A binder for this site on a cupin type-2 domain-containing protein from Gammaproteobacteria has to cover a stretch of β-strands rich in hydrophobic side chains, while accommodating the charged loops around it. The starting design was a 63-residue minibinder with three helices. All structures and outcomes here were computed, and none was measured experimentally.

Target sequence: MSGRGKYFVKDHKPFQMETYSNYPQPLLDAMSVTRMVGPKGVLQEGDIRVTGFSLEPGAFYDDHVHPHPEIYIFLTGTAECQWGDEGFTAEPGTVTHCPPNLPHAMRVTSDEPLTAYIIGWAPGGDQEALNSPSVLLGGGRL

Starting binder: HEPSTLLRIARIILYLFAENIGDDFSEDFDEKLEEIEKLSEEEQDEESLEAIAEIVKKQFGIP

Folding the sequences together gives this model.
């Protein structure tokens, strides 16, 4: 792709999220994801994925893990978060790194939706790690 | 050298925010990322995480 700063993702509206078979329905109802960049996204990239993500006010995304690493860039809203042993408040402009297999959770505390870009990649080129589904652990550390 | 994955991610983030952060910042930051690419892979990863933070601070008007 020859152009930098292409704005496909700025004009892109969130898709309805694919149903995660093991996720509870109240979480699925509160969550929206849009694949912006990557294998099933609006833009095709092999080993890097960007997802537009939102959670409705009051939603609780309990501990979950996956074998690929992620960076969250929080865009709107606020949430109480736990990334492994580290607790923090996410707000617009918060940037976090989630290493492979680290349990992470968030509870939206704002009256507006929490939104973020989530960037994931194939660690060491491991496409299976990138393509593995998230696993909801539960456990309620928040 | 091939750029590290984190440096490639920093470039994607710069592109995602380019319209809002302005052409001058984007051009200056592209040059910064080119200099980062000359470093070892470990140093690229460290510098790229810092670059991501700077781009996001610019996007949100954080000092």
């Amino acid at each position: 792709m020859s152009g930098r700063g292409k704005y496909f993702v700025k004009d892109h509206k969130p898709f309805q999220m694919e149903t995660y078979s093991n996720y509870p329905q109240p979480l699925l109802d509160a969550m929206s994801v849009t694949r912006m960049v990557g294998p099933k996204g609006v833009l095709q990239e092999g080993d890097i994925r960007v997802t537009g993500f939102s959670l409705e006010p009051g939603a609780f995304y309990d501990d979950h893990v996956h074998p690929h690493p992620e960076i969250y860039i929080f865009l709107t809203g606020t949430a109480e978060c736990q990334w492994g042993d580290e607790g923090f408040t996410a707000e617009p402009g918060t940037v976090t790194h989630c290493p492979p297999n680290l349990p992470h959770a968030m509870r939206v505390t704002s009256d507006e939706p929490l939104t973020a870009y989530i960037i994931g990649w194939a660690p060491g080129g491991d496409q299976e790690a990138l393509n593995s589904p998230s696993v909801l652990l539960g456990g309620g550390r928040l | 050298h091939e750029p590290s994955t984190l440096l490639r991610i920093a470039r994607i983030i710069l592109y995602l925010f380019a319209e809002n952060i302005g052409d001058d910042f984007s051009e200056d930051f592209d040059e910064k990322l080119e200099e980062i690419e000359k470093l070892s892979e470990e140093e690229q990863d460290e510098e790229s995480l810092e670059a991501i933070a700077e781009i996001v601070k610019k996007q949100f008007g954080i000092p």

## Trial 1: R8Q/F60L

R8Q/F60L was predicted to destabilize the complex severely, and no reliable binding mode emerged. In the starting design, Arg8 on helix 1 formed a salt bridge with target Asp47 and lay against Ile48, while Phe60 on helix 3 covered target Leu75, Pro92 and Gly93. Glutamine lacks the charge and leucine the broad aromatic face, so either loss could have mattered.

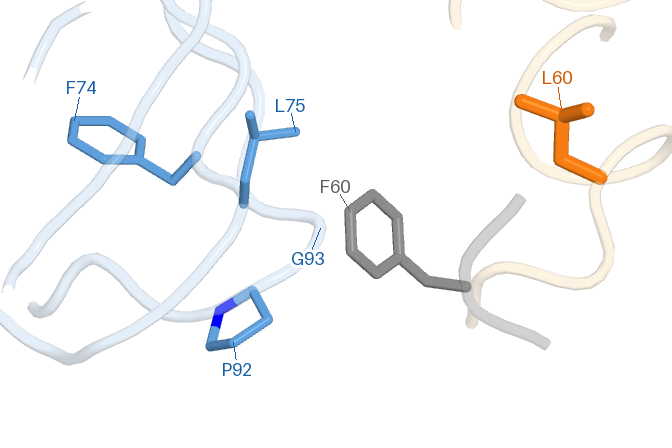
F60L laid onto the earlier pose near target Leu75, Pro92 and Gly93, with the old side chain gray, the new one orange and target residues blue. Each close-up shows one of several predicted models, with close polar atoms joined by dashes; the text goes by what most predictions agree on, which may be fewer bonds.

## Trial 2: I13R/E19L

With I13R/E19L, computed binding went down sharply and the binder's placement became uncertain. Both sites are on helix 1, where Ile13 had rested on target Ile73 and Ile119, and Glu19 had paired with target Lys10. Burying arginine against isoleucines is probably costly, although the salt bridge was removed at the same time.

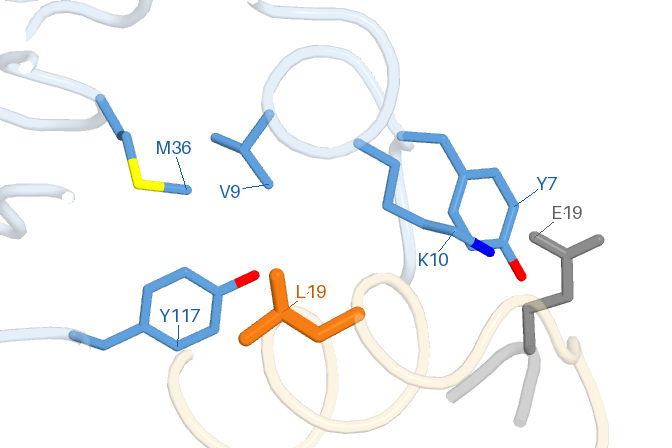
E19L superimposed on the earlier pose, near target Tyr7, Lys10 and Met36.

## Trial 3: F17T/F60Y

F17T/F60Y also brought a steep drop in computed binding, with no trustworthy pose. Phe17 on helix 1 had spanned target Ile73, Leu75 and Tyr117, a reach that threonine cannot match. Tyrosine kept the ring at binder position 60 but added a hydroxyl, which may suit that nonpolar patch poorly.

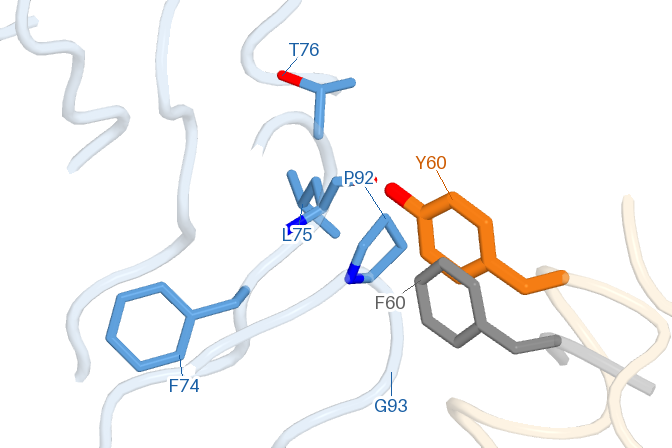
F60Y beside target Leu75, Pro92 and Gly93.

## Trial 4: L6M/A51V

L6M/A51V was predicted to stabilize the complex and became the current lead. On helix 1, Leu6 had touched only target Trp121, whereas the longer, flexible Met6 reached Ile71 as well. Position 51 on helix 3 had no persistent target contact before or after, and binder Ile62 newly settled against target Gly93. Methionine's reach is a plausible explanation, but an indirect effect of Val51 cannot be excluded.

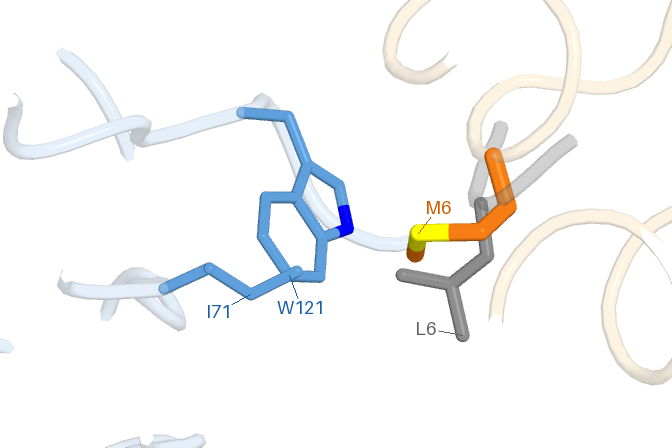
L6M next to target Ile71 and Trp121.

## Trial 5: T5I/I9M

Computed binding fell a long way with T5I/I9M. On helix 1, Ile5 added target Ile48 to the Trp121 contact that threonine had made. Met9 kept target Ile119 and Trp121 but lost Ile48, and binder Ile62 left target Gly93. Both replacements were hydrophobic, which suggests that shape counts here too, perhaps the branched shape of Ile9.

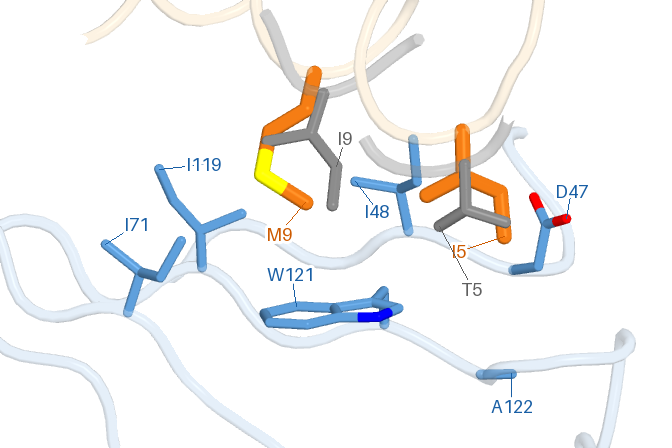
T5I and I9M around target Ile48, Ile119 and Trp121.

## Trial 6: R8Y/Y15W

The pair R8Y/Y15W was predicted to destabilize the complex greatly. Tyr8 still lay on target Ile48 but could not replace the salt bridges that Arg8 made to Glu45 and Asp47 in the current lead's model. Further along helix 1, Trp15 gave up tyrosine's hydrogen bond to target Tyr7 and spread across Arg4, Tyr7, Val42 and Leu43. That wider packing apparently did not make up for the lost polar interactions.

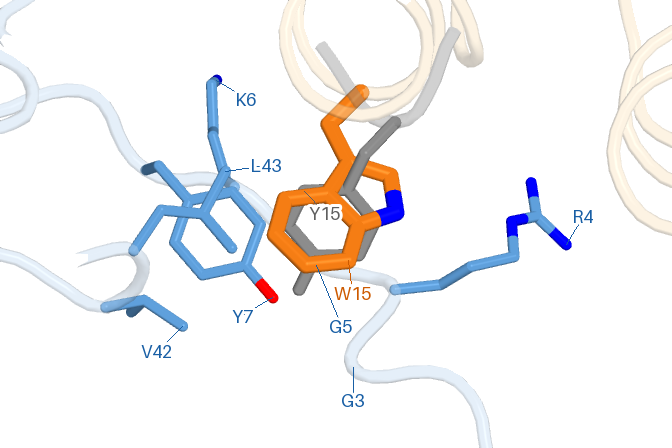
Y15W among target Arg4, Tyr7, Val42 and Leu43.

## Trial 7: E19T/F60V

E19T/F60V lowered computed binding. Binder position 19 was marginal here, grazing target Lys6 as glutamate and Arg4 as threonine. Val60 still met target Leu75, Pro92 and Gly93, but binder Phe17 lost target Ile73 and binder Ile62 lost Gly93. A smaller side chain at position 60 may have loosened the surrounding packing.

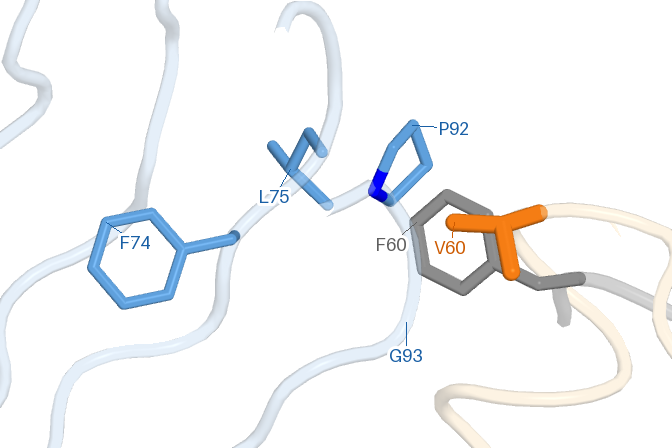
F60V facing target Leu75, Pro92 and Gly93.

## Trial 8: Y15L/Q59K

Y15L/Q59K left computed binding about where it was, and the current lead was retained. Leu15 lay against target Tyr7 and Phe8 without tyrosine's hydrogen bond, while position 59 on helix 3 made no lasting target contact as either residue. The hydrogen bond therefore looked dispensable, which points toward Arg8 or tryptophan's bulk as the issue in trial 6.

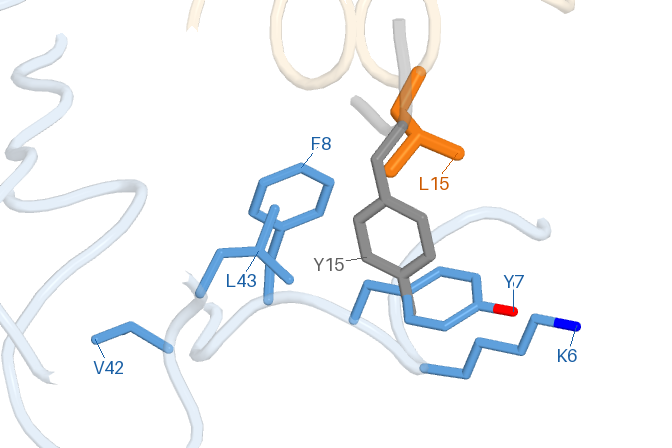
Y15L alongside target Tyr7 and Phe8.

## Trial 9: I12Y/N20Q

A less stable complex was predicted for I12Y/N20Q. On helix 1, Tyr12 kept isoleucine's contacts with target Leu43 and Ile48, added Val37 and hydrogen-bonded to Glu45. Neither Asn20 nor Gln20 engaged the target consistently. These contacts do not explain the decline.

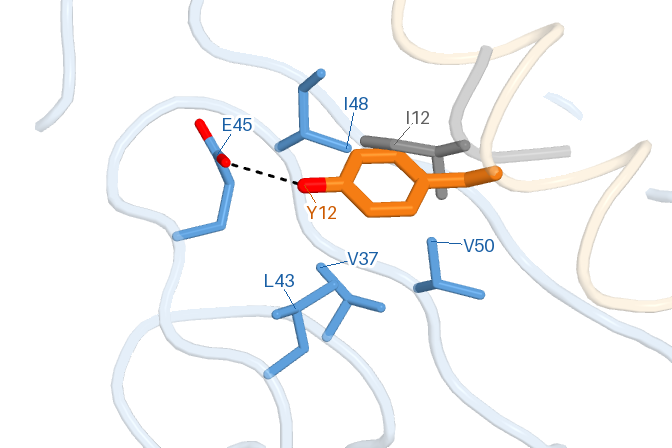
I12Y with target Val37, Leu43, Glu45 and Ile48.

## Trial 10: I13V/S26Y

Computed binding went up with I13V/S26Y, and both mutations joined the current lead. The shorter Val13 stayed on target Ile73 but no longer reached Ile119. On helix 2, Ser26 had made no regular target contact, whereas Tyr26 lay against target Arg4. Binder Tyr15 also picked up target Gly5. Aromatic rings pair well with arginine, so Tyr26 may have helped, though valine could also have eased crowding.

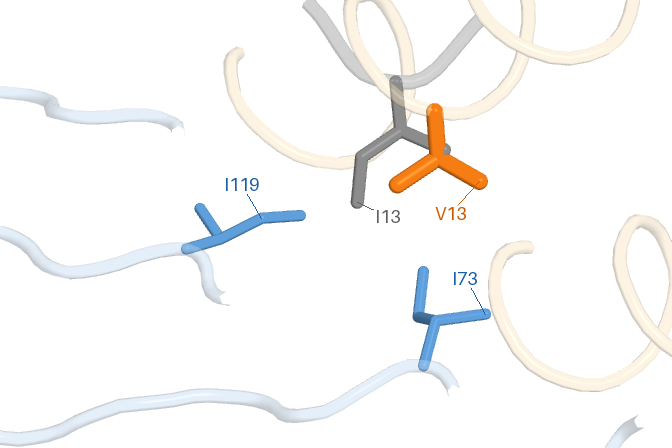
I13V near target Ile73 and Ile119.

## Trial 11: L16G/A18R

L16G/A18R was predicted to be strongly destabilizing, leaving no dependable docked structure. Leu16 on helix 1 had leaned on target Tyr117, and glycine both removes that side chain and tends to weaken helices. Binder Ala18 had sat against target Arg4, where a second positive charge would probably be repelled.

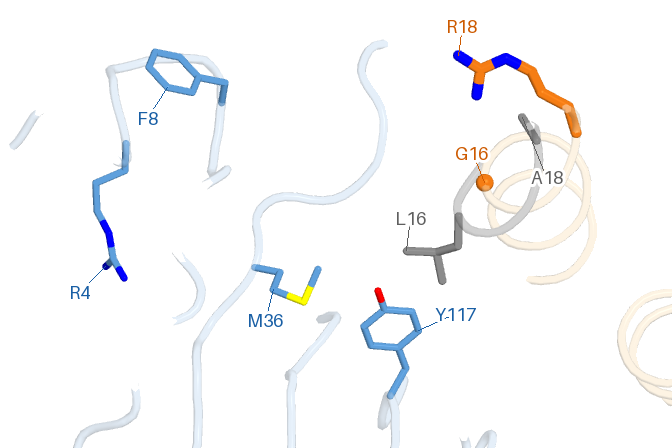
L16G and A18R near target Arg4, Phe8 and Tyr117.

## Trial 12: A18S/A53L

A18S/A53L raised computed binding and was carried forward as the current lead. Ser18 only brushed target Arg4, which alanine had packed against. On helix 3, Ala53 had lacked a steady partner, but Leu53 reached target Val95, a residue already touched by binder Val56. Extending that hydrophobic patch seems the likelier benefit, although the mutations were not tested separately.

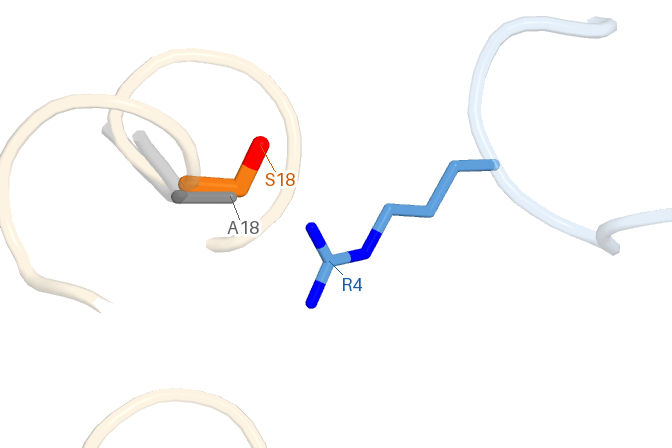
A18S beside target Arg4.

## Trial 13: I9E/I12M

After I9E/I12M, computed binding plunged and the model could not place the binder with confidence. Ile9 had nestled among target Ile48, Ile119 and Trp121, with Ile12 also on Ile48. A carboxylate in that cluster would shed water without an obvious charge partner, probably a greater cost than the conservative change to methionine.

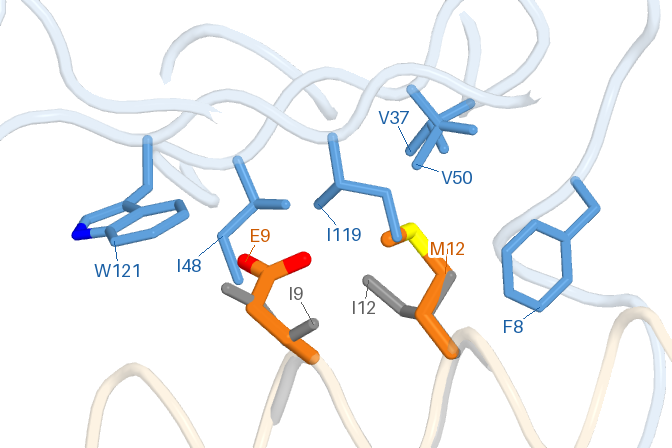
I9E and I12M overlaid on the earlier pose, around target Ile48, Ile119 and Trp121.

## Trial 14: Y15L/F17Q

The prediction for Y15L/F17Q was a large destabilization. Binder position 15 shifted from target Arg4 to Tyr7, and polar Gln17 only skimmed the Ile73, Leu75 and Tyr117 surface that phenylalanine had covered. Since Y15L had been tolerated in trial 8, on an earlier lead, losing Phe17 was the more probable cause.

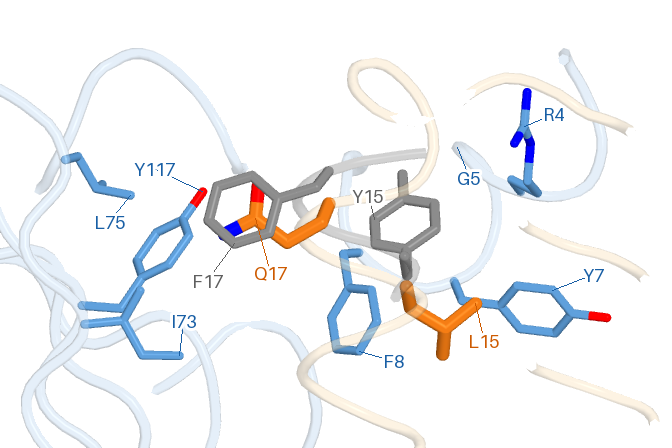
Y15L and F17Q near target Arg4, Tyr7, Ile73, Leu75 and Tyr117.

## Trial 15: I9Y/I12S

I9Y/I12S sent computed binding far down, without a credible pose. Tyrosine may be too large for the space Ile9 filled between target Ile48, Ile119 and Trp121. Serine, small and polar, would also remove the cover that Ile12 gave to target Ile48.

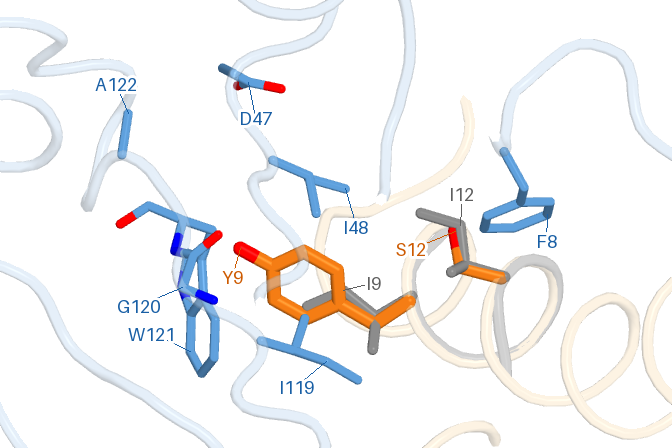
I9Y and I12S placed on the earlier pose, near target Ile48, Ile119 and Trp121.

## Trial 16: Y15A/S18A

Y15A/S18A made essentially no difference to computed binding and was not adopted. Ala15 touched target Tyr7 instead of Arg4, Ala18 had no consistent contact, and binder Leu16 lost target Phe8. Neither the ring at position 15 nor the hydroxyl at 18 appeared essential, consistent with Leu53 having helped in trial 12.

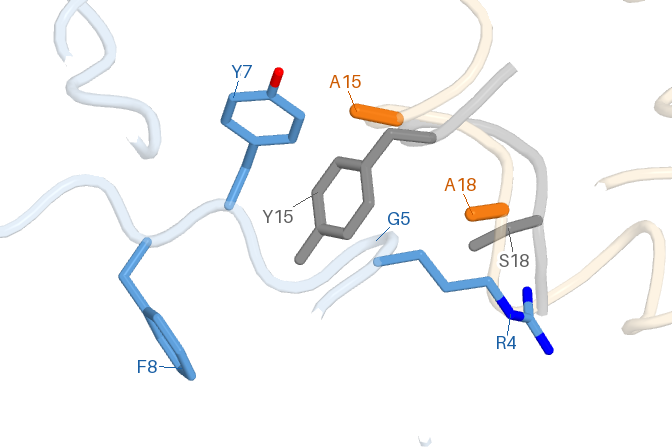
Y15A and S18A near target Arg4, Tyr7 and Phe8.

## Trial 17: M6T/R8D

M6T/R8D was predicted to destabilize the complex heavily, and no convincing arrangement was found. Threonine is probably too short to span target Ile71 and Trp121 as Met6 had. Aspartate replaced Arg8's salt bridge to target Asp47 with a likely repulsion between like charges.

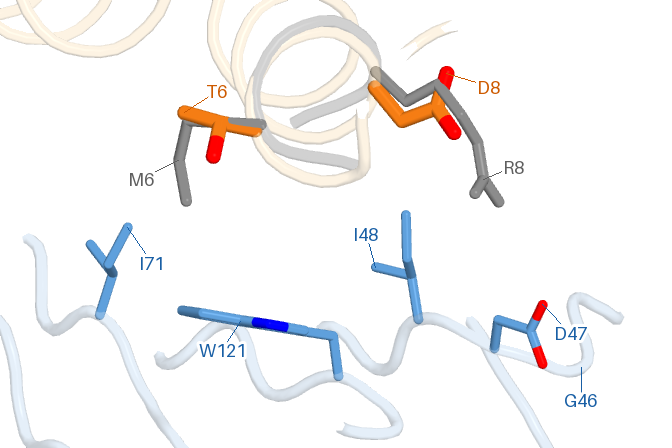
M6T and R8D near target Asp47, Ile48, Ile71 and Trp121.

## The resulting design

The best design came from trial 12 and carried L6M/I13V/A18S/S26Y/A51V/A53L. Its interface was confidently modelled, and its computed binding was far above that of the start.

Final binder: HEPSTMLRIARIVLYLFSENIGDDFYEDFDEKLEEIEKLSEEEQDEESLEVILEIVKKQFGIP

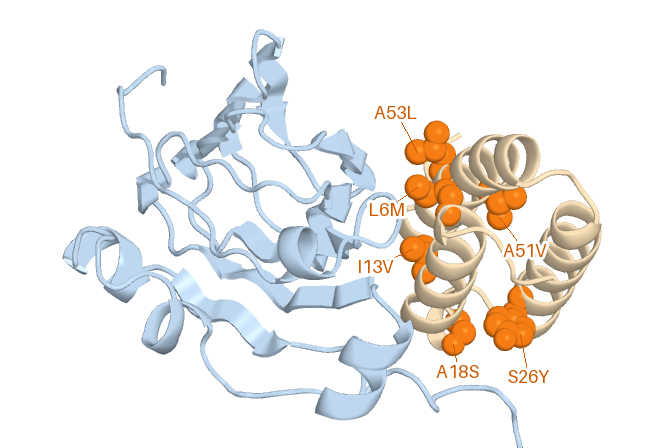
The whole final complex, with the target pale blue, the binder pale orange and side chains that differ from the start as orange spheres.

## What this target wants

The predictions favor closely fitted hydrophobic side chains over the target's strands, though paired mutations leave individual contributions uncertain. On helix 1, that means flexible Met6 against target Ile71 and Trp121, branched Ile9 and Ile12 around Ile48, compact Val13 on Ile73, Leu16 on Phe8 and Tyr117, and aromatic Phe17 across Ile73, Leu75 and Tyr117. On helix 3, it means Leu53 and Val56 on target Val95, and Phe60 over Leu75, Pro92 and Gly93.

At the rim, the models favor a positive Arg8 opposite target Asp47. Target Arg4 was met by the binder's Tyr26 ring and a salt bridge from Asp23. Binder position 15 appeared tolerant of smaller residues.

The predictions argue against polar or charged residues at binder positions 9, 13 and 17, shrinking Leu16 or Phe60, and placing like charges beside target Asp47 or Arg4. Extra contacts alone were no guarantee, since the variants carrying Tyr12 or Trp15 touched more of the target yet had lower computed binding.